# A nanobody against a PIN domain-containing protein

The target is a PIN domain-containing protein from Alphaproteobacteria.

Target sequence: MNPVLLDTHAWVWATFESRRLSPLARAALSTAESVCLSAISFYEITRKAALGQWPEMVDRLGELPALLVEQQGREIALDGVACRLAGTLAWDHRDPFDRIIAAVALTTAMPLVSADPAFDALRGPYPAFTRLW

Starting nanobody, numbered sequentially along the chain: EVQLVESGGGVVQPGGSLRLSCAASGFTFRIFGMSWVRQAPGKGPEWVSWISSTGSKTFYADSVKGRFTISRDNSKNTLYLQMNSLRPEDTALYYCARDDAIRDEDDLGYSSQGTLVTVSS

This is the structural model for those sequences.
Amino acid sequence: MNPVLLDTHAWVWATFESRRLSPLARAALSTAESVCLSAISFYEITRKAALGQWPEMVDRLGELPALLVEQQGREIALDGVACRLAGTLAWDHRDPFDRIIAAVALTTAMPLVSADPAFDALRGPYPAFTRLW
Amino acid sequence: EVQLVESGGGVVQPGGSLRLSCAASGFTFRIFGMSWVRQAPGKGPEWVSWISSTGSKTFYADSVKGRFTISRDNSKNTLYLQMNSLRPEDTALYYCARDDAIRDEDDLGYSSQGTLVTVSS
Repeated sequence: MNPVLLDTHAWVWATFESRRLSPLARAALSTAESVCLSAISFYEITRKAALGQWPEMVDRLGELPALLVEQQGREIALDGVACRLAGTLAWDHRDPFDRIIAAVALTTAMPLVSADPAFDALRGPYPAFTRLW
Repeated sequence: EVQLVESGGGVVQPGGSLRLSCAASGFTFRIFGMSWVRQAPGKGPEWVSWISSTGSKTFYADSVKGRFTISRDNSKNTLYLQMNSLRPEDTALYYCARDDAIRDEDDLGYSSQGTLVTVSS
């Protein structure tokens, strides 16, 4: 299997509460060549925890980059090309984290592991986009 | 180095009880969910139970629901499995595991010897 990109919640669930993964998502992670996470997911986790919006992650913040390394995962650095695409996606979805993650999936040509069916709207304008769940 | 050491197994008659313990070291125990897994003779591993990092959520396989209780004490880095109303089909090697769907078990250096539970009349 080629590499896969996780959205933020999928990575958190896979790492800390893997029972929340669908069977397809679990199989995709076990067979992937590599598991990838956008750098924006670390910002999303830490920012939401700091704002009180993700309290279960507060005690985990110091562990996050090391856990991805322990998992032999790849952090995908965020560049201006992905950010510019995220801002202009043909997608009526306003969450900036999701837009950036979608743009990373598109620019790296990786399927996205995500429970959020809102991403499926991307398949119209971007036929190569794939969501695994 | 991640270490998980199970104890508390033994031989018990049907209907009996046992309490298993899993002592954890080499990682920050309190931030991870934990599972009990068992492997009966000649069979593959079977997931038994799971508990969230804080202990606030638990799940059980249908085969043990109502008879087994998973718990943890984060101050002692210890996971527990209380097994009641034991049946011969519960006979297996029991071991604990750190919850992580991404981490390759072949890359873990820890020994999981498990603790043997034998339920026989």

All structures and outcomes here come from computational prediction, and none is measured in an experiment.

## The hydrophobic contacts and their neighbours

The first trial changes the binder at four positions: G33S, S53G, D100S and I102L. The prediction is that binding is sharply down. In the starting design, binder I102 rests against target A14, V35 and Q71, while S53 and D100 form hydrogen bonds to target R60 and Q71, respectively, and G33 grazes target F16. The variant cannot be placed reliably on the target. Lost hydrogen bonds and a reshaped hydrophobic contact are both plausible causes.

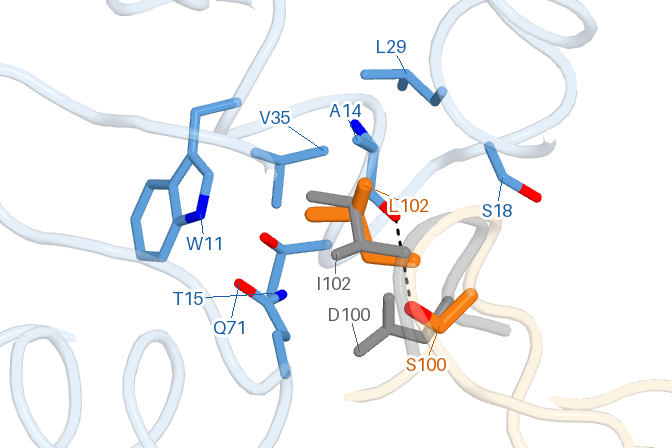
Binder changes I102L and D100S, with old side chains in gray, new ones in orange and target residues, including A14, V35 and Q71, in blue. Throughout, dashed lines are the polar contacts of just the one model drawn; the text follows the consensus of the predictions, so the two can differ.

After I31L and I102L, the binder is predicted to bind far more loosely than the starting design. Binder I31 lies against target F16, D59, R60 and E63, and its backbone hydrogen-bonds to R60. Leucine has the size and hydrophobicity of isoleucine but branches one carbon farther out. No dependable binding arrangement emerges, which suggests that shape matters at one or both positions.

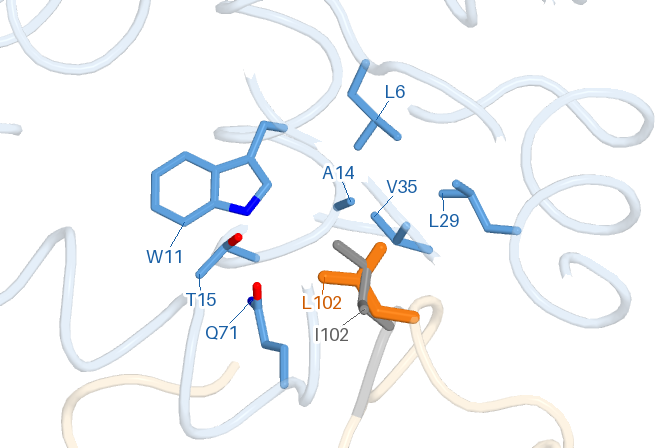
Binder change I102L among target W11, A14, L29, V35 and Q71.

If the binder takes on F32W and W50Y, its engagement with the target is expected to be impaired. Binder W32 keeps the contacts of phenylalanine with target F16 and L67 and also reaches T15. Y50 still lies against target E17 and R19 and adds a hydrogen bond to E17. Elsewhere, binder R103 loses its packing against target E70. That loss may contribute, but the contacts at the changed positions do not explain the decline.

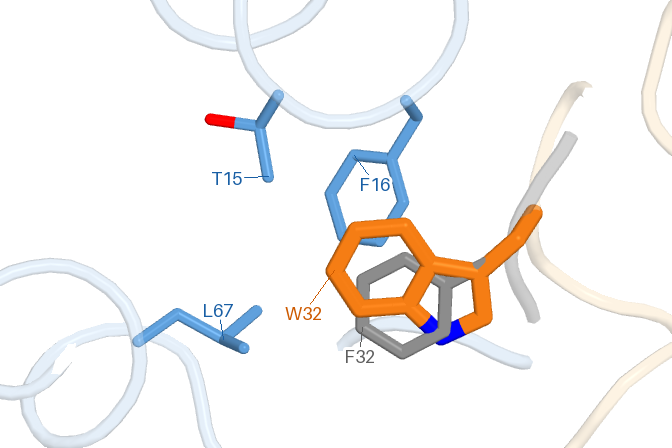
Binder change F32W beside target T15, F16 and L67.

For W50K with I102T, predicted binding is far down, and the binder finds no convincing placement. Lysine removes the broad aromatic face that meets target E17 and R19, and may bring a positive charge close to that arginine. Threonine puts a hydroxyl where isoleucine meets the nonpolar target residues A14 and V35. Either change could account for the loss.

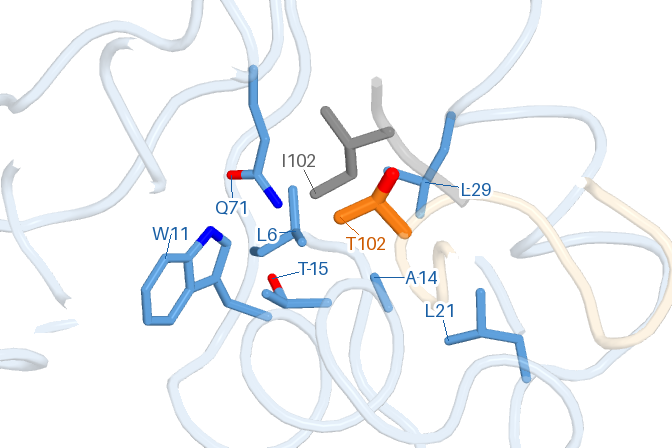
Binder change I102T, overlaid on the earlier design's pose, near target W11, A14, L29 and Q71.

## The polar contacts around target S18, R60 and E70

After F59Y, D99T, D100G and R103T, the binder is expected to bind much more loosely. In the starting design, binder D99 hydrogen-bonds to the backbone and side chain of target S18, and D100 to target Q71. Binder R103 forms a salt bridge with target E70, and F59 leans on target R19. The variant has no reliable bound structure, plausibly because so many polar links are disturbed together.

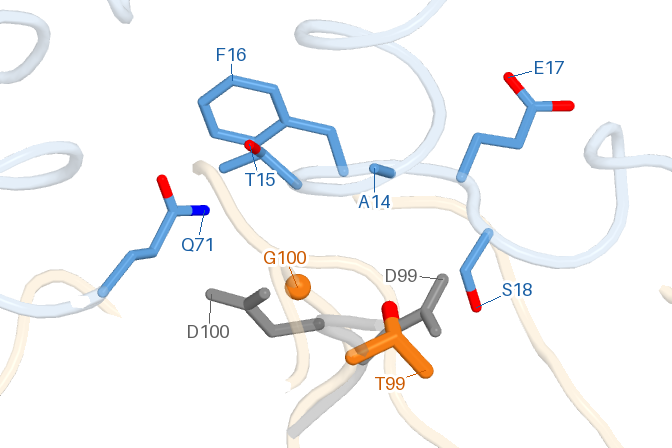
Binder changes D99T and D100G, overlaid on the earlier design's pose, with target A14, E17, S18 and Q71.

With F59Y and I102P, modelled engagement is severely impaired, and the binder's position becomes uncertain. Tyrosine retains the ring that meets target R19. Proline is chemically the more drastic change, since it constrains the loop backbone and removes the branched side chain that reaches target A14, V35 and Q71. It is the likelier cause, though this pair cannot establish that.

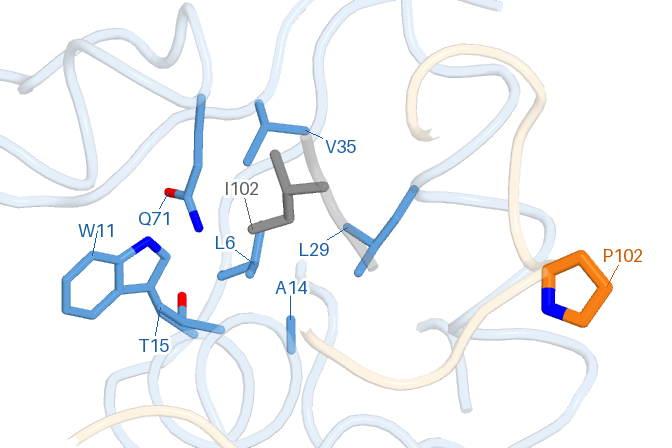
Binder change I102P, overlaid on the earlier design's pose, among target W11, A14, V35 and Q71.

The computed call for S53M with R98L is that binding is about flat. The binder, however, sits differently on the target. Originally S53 hydrogen-bonds to target R60 and R98 forms a salt bridge with target E70. Now M53 lies against target E70 and Q71, and L98 against target R19. The result therefore says little about whether the original arrangement tolerates these changes, and neither is kept.

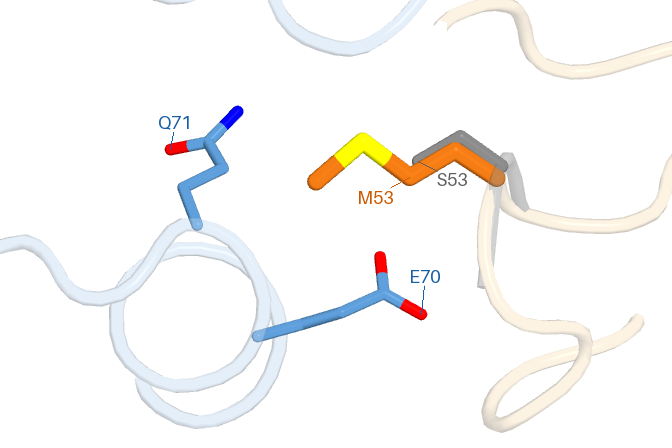
Binder change S53M beside target E70 and Q71, with the old binder overlaid on the new pose.

After I31F and K57Q, the model has the binder holding far more loosely, without a trustworthy placement. A rigid phenyl ring may fit poorly where isoleucine nestles among target F16, D59, R60 and E63. Glutamine gives up the salt bridge from binder K57 to target E17, but also removes a positive charge near target R20. The two effects cannot be separated here.

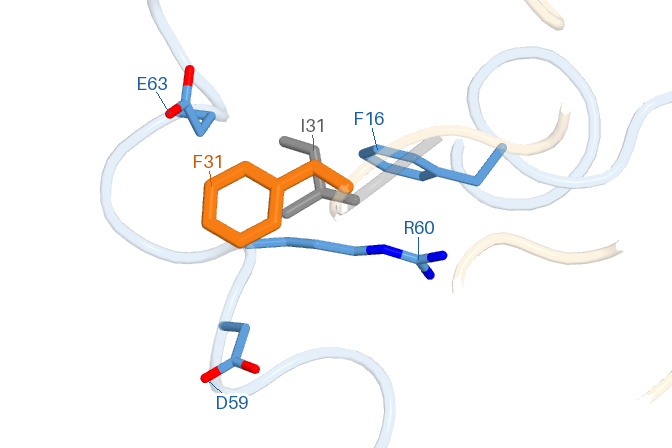
Binder change I31F, overlaid on the earlier design's pose, with target F16, D59, R60 and E63.

If the binder takes on I31R, G33M, K57H and R98Y, its predicted engagement is greatly impaired. Arginine at position 31 would bring like charge toward target R60, and methionine adds bulk where glycine only brushes target F16. The other changes remove the binder's salt-bridge partners for target E17 and E70. With no credible complex to inspect, these remain possible explanations.

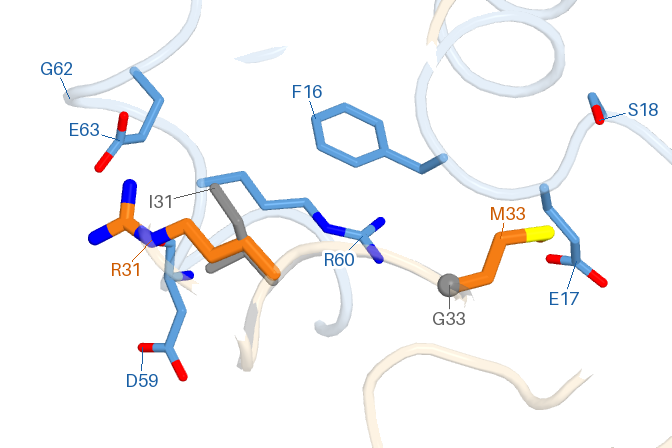
Binder changes I31R and G33M, overlaid on the earlier design's pose, near target F16, E17, D59, R60 and E63.

For S53T, F59W, R103Y and D107I, computed binding is steeply down, with no well-defined docking. Tyrosine cannot reproduce the salt bridge from binder R103 to target E70, nor can an isoleucine side chain replace the hydrogen bond from D107 to target Q72. The other changes add bulk beside target R60 and R19. Any of these could matter, and the starting sequence remains the best design so far.

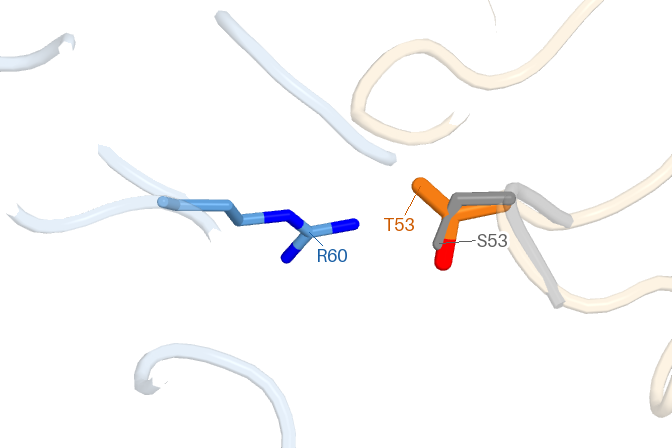
Binder change S53T, overlaid on the earlier design's pose, beside target R60.

After R103K and E105L, the binder is predicted to bind tighter. Binder K103 preserves the salt bridge and packing that arginine makes with target E70, and also lies against Q71. Position 105 has no persistent target contact as either glutamate or leucine. The slimmer lysine may fit this helix better, or removing an acid may help indirectly. Both changes are carried forward in the best design so far.

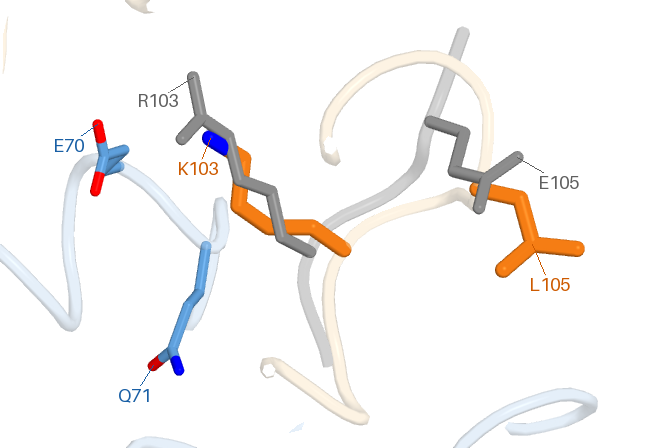
Binder changes R103K and E105L, shown with target E70 and Q71.

## The target segment from A14 to R20

If that design takes on I31L, T54S, K57Q and D106I, its engagement is expected to be enhanced. Binder L31 keeps the packing against target D59 and R60 and the backbone hydrogen bond to R60, but lets go of F16 and E63. Q57 gives up the salt bridge to target E17 and only skims R20, without lysine's like charge. Positions 54 and 106 make no lasting contact before or after.

Other contacts shift as well. Binder G33 gains a backbone-to-backbone hydrogen bond with target F16, and S53 bonds to target E17 through both backbone and side chain. Binder T28 loses its hydrogen bond to target E63, and D99 its bond to the backbone of target S18. Closer pairing along F16 and E17 may outweigh these losses. All four changes enter the best design so far, so I31L and K57Q are acceptable in this setting, which turns suspicion toward their earlier partners, I102L and I31F.

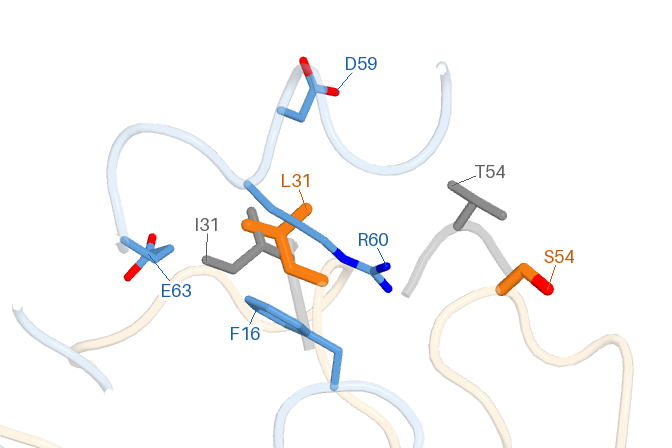
Binder changes I31L and T54S, shown with target F16, D59, R60 and E63.

The prediction for D100T with K103H is that binding is far down. In the best design so far, binder D100 both touches and hydrogen-bonds to target Q71, whereas T100 bonds to the backbone of target A14 instead. K103 makes only glancing contact with target E70 and Q71 at this stage, and H103 merely brushes Q71. The lost bond to Q71 may be costly, as may the weaker positive charge near E70.

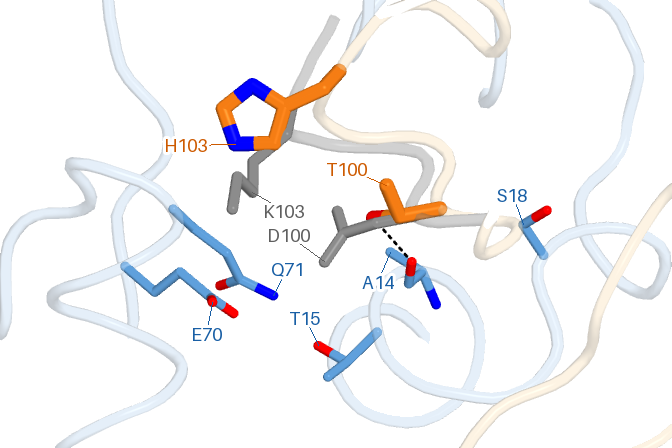
Binder changes D100T and K103H near target A14, E70 and Q71.

After S53Y and F59Y, the binder is modelled as binding more loosely. The small S53 hydrogen-bonds to target E17 and R60, while Y53 only grazes target E56 and R60. Y59 rests on target R19 as phenylalanine does. Binder D99 rearranges its bonding to target S18 and loses the salt bridges it makes with target R19 and R26 in the best design so far. A thinner polar network is a reasonable explanation.

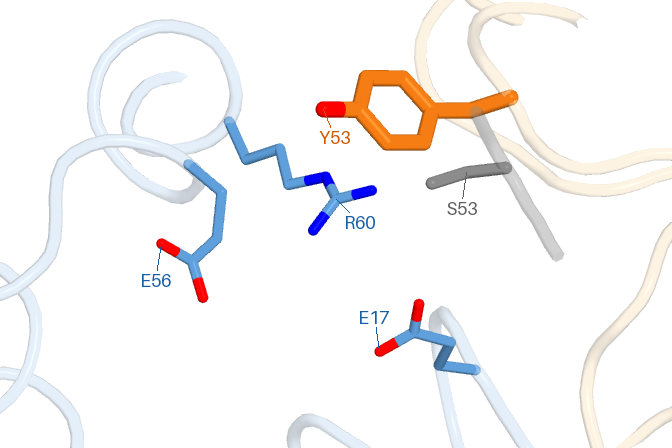
Binder change S53Y beside target E17, E56 and R60.

With S52P and D99Y, predicted engagement is badly impaired, and no bound arrangement can be trusted. The carboxylate of binder D99 suits the hydroxyl of target S18 and the positive charges of R19 and R26, and a bulky, neutral tyrosine cannot make those salt bridges. Binder S52 has little contact with target E17, but proline there could distort the backbone next to S53.

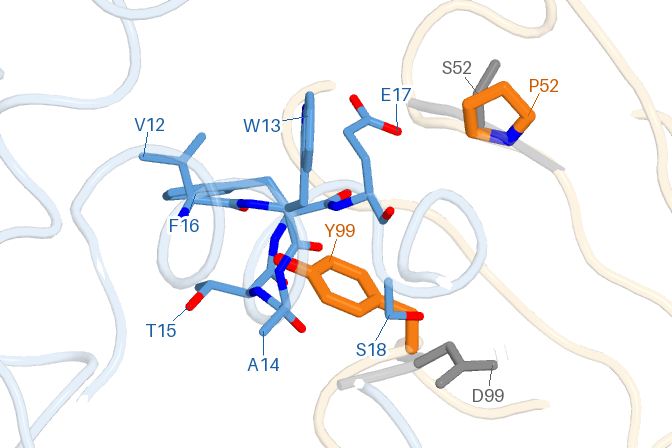
Binder changes D99Y and S52P, overlaid on the earlier design's pose, along target V12 to S18.

For T28Y, S53D, F59E and K103Q, expected binding is heavily down, and the complex is left undefined. Aspartate at position 53 would set a negative charge beside target E17, where serine can donate a hydrogen bond. F59E removes the ring against target R19, while T28 and K103 have only light contacts to lose. Repulsion is a plausible contributor, though it is not isolated.

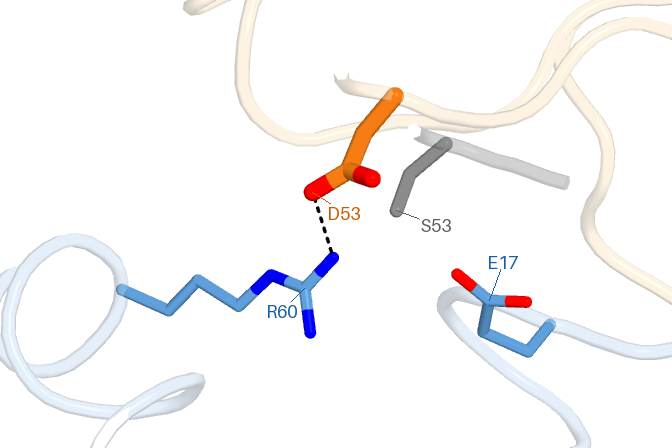
Binder change S53D with target E17 and R60.

After W50G, S53E, D100M and K103S, the binder is predicted to bind much more loosely. G50 loses the packing against target E17 and R19, and E53 trades serine's hydrogen bonds for a like charge near E17. M100 lies against target T15, E70 and Q71 without aspartate's hydrogen bond, and S103 makes no sustained contact.

Binder D99 also loses its salt bridges, and I102 its contact with target A14. New hydrogen bonds from binder T28 to target E63, and between the backbones of D99 and target S18, apparently do not compensate.

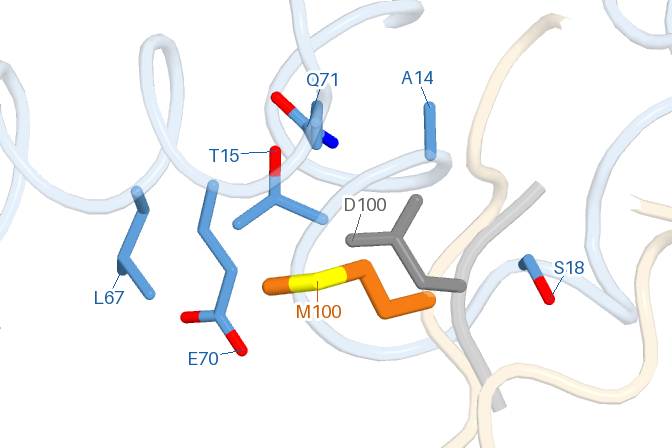
Binder change D100M among target T15, L67, E70 and Q71.

## The patch around target V35 and Q71

If the best design so far takes on I102V and D104G, its computed engagement is enhanced. Valine keeps the branching of isoleucine with one carbon fewer, and still meets target V35 and Q71 while releasing A14. Position 104 has no stable target contact in either form.

Elsewhere, binder Q57 gains a hydrogen bond to target R20 and K103 recovers its salt bridge with target E70, although R30 loses packing against target D59. A smaller side chain or a more flexible, less acidic loop may let the binder settle better. Neither change can take the credit alone, and both are kept.

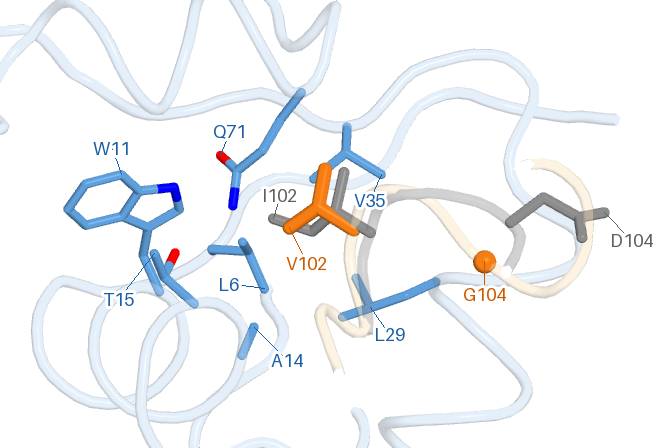
Binder changes I102V and D104G, shown with target W11, A14, V35 and Q71.

## The interface as a whole

The best design overall carries I31L, T54S, K57Q, I102V, R103K, D104G, E105L and D106I, and is predicted to bind far better than the starting nanobody.

Final sequence: EVQLVESGGGVVQPGGSLRLSCAASGFTFRLFGMSWVRQAPGKGPEWVSWISSSGSQTFYADSVKGRFTISRDNSKNTLYLQMNSLRPEDTALYYCARDDAVKGLIDLGYSSQGTLVTVSS

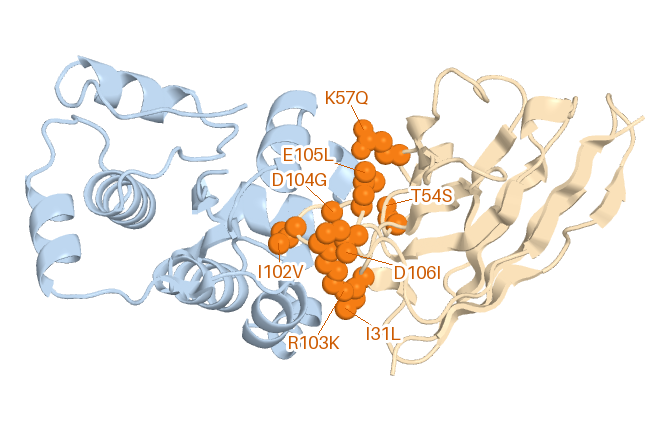
The final complex, with the target in pale blue, the binder in pale orange and side chains that differ from the start as orange spheres.

Along target F16 to R20, the predictions favor small residues that hydrogen-bond at close range, supported by aromatic ones. Binder G33 pairs with the backbone of F16, and S53 links target E17 and R60. Binder F32 covers target F16 and L67, while W47, W50 and F59 surround target R19. A neutral Q57 suits target R20, and an acidic D99 serves target S18, R19 and R26.

On the neighbouring surfaces, they favor an aliphatic residue at binder position 31 against target D59 and R60, and a compact, nonpolar, beta-branched one at 102 against target V35 and Q71. Binder D100 supplies a hydrogen bond to Q71. Positive side chains at 98 and 103 pair with target E70, as binder R30 does with target D59.

Because every trial combines changes, the warnings are inferences. The predictions disfavor designs with an acid or an aromatic ring at binder position 53, with leucine, threonine or proline at 102, or with phenylalanine or arginine at 31, as well as those that replace G33, W50, F59, D99 or D100.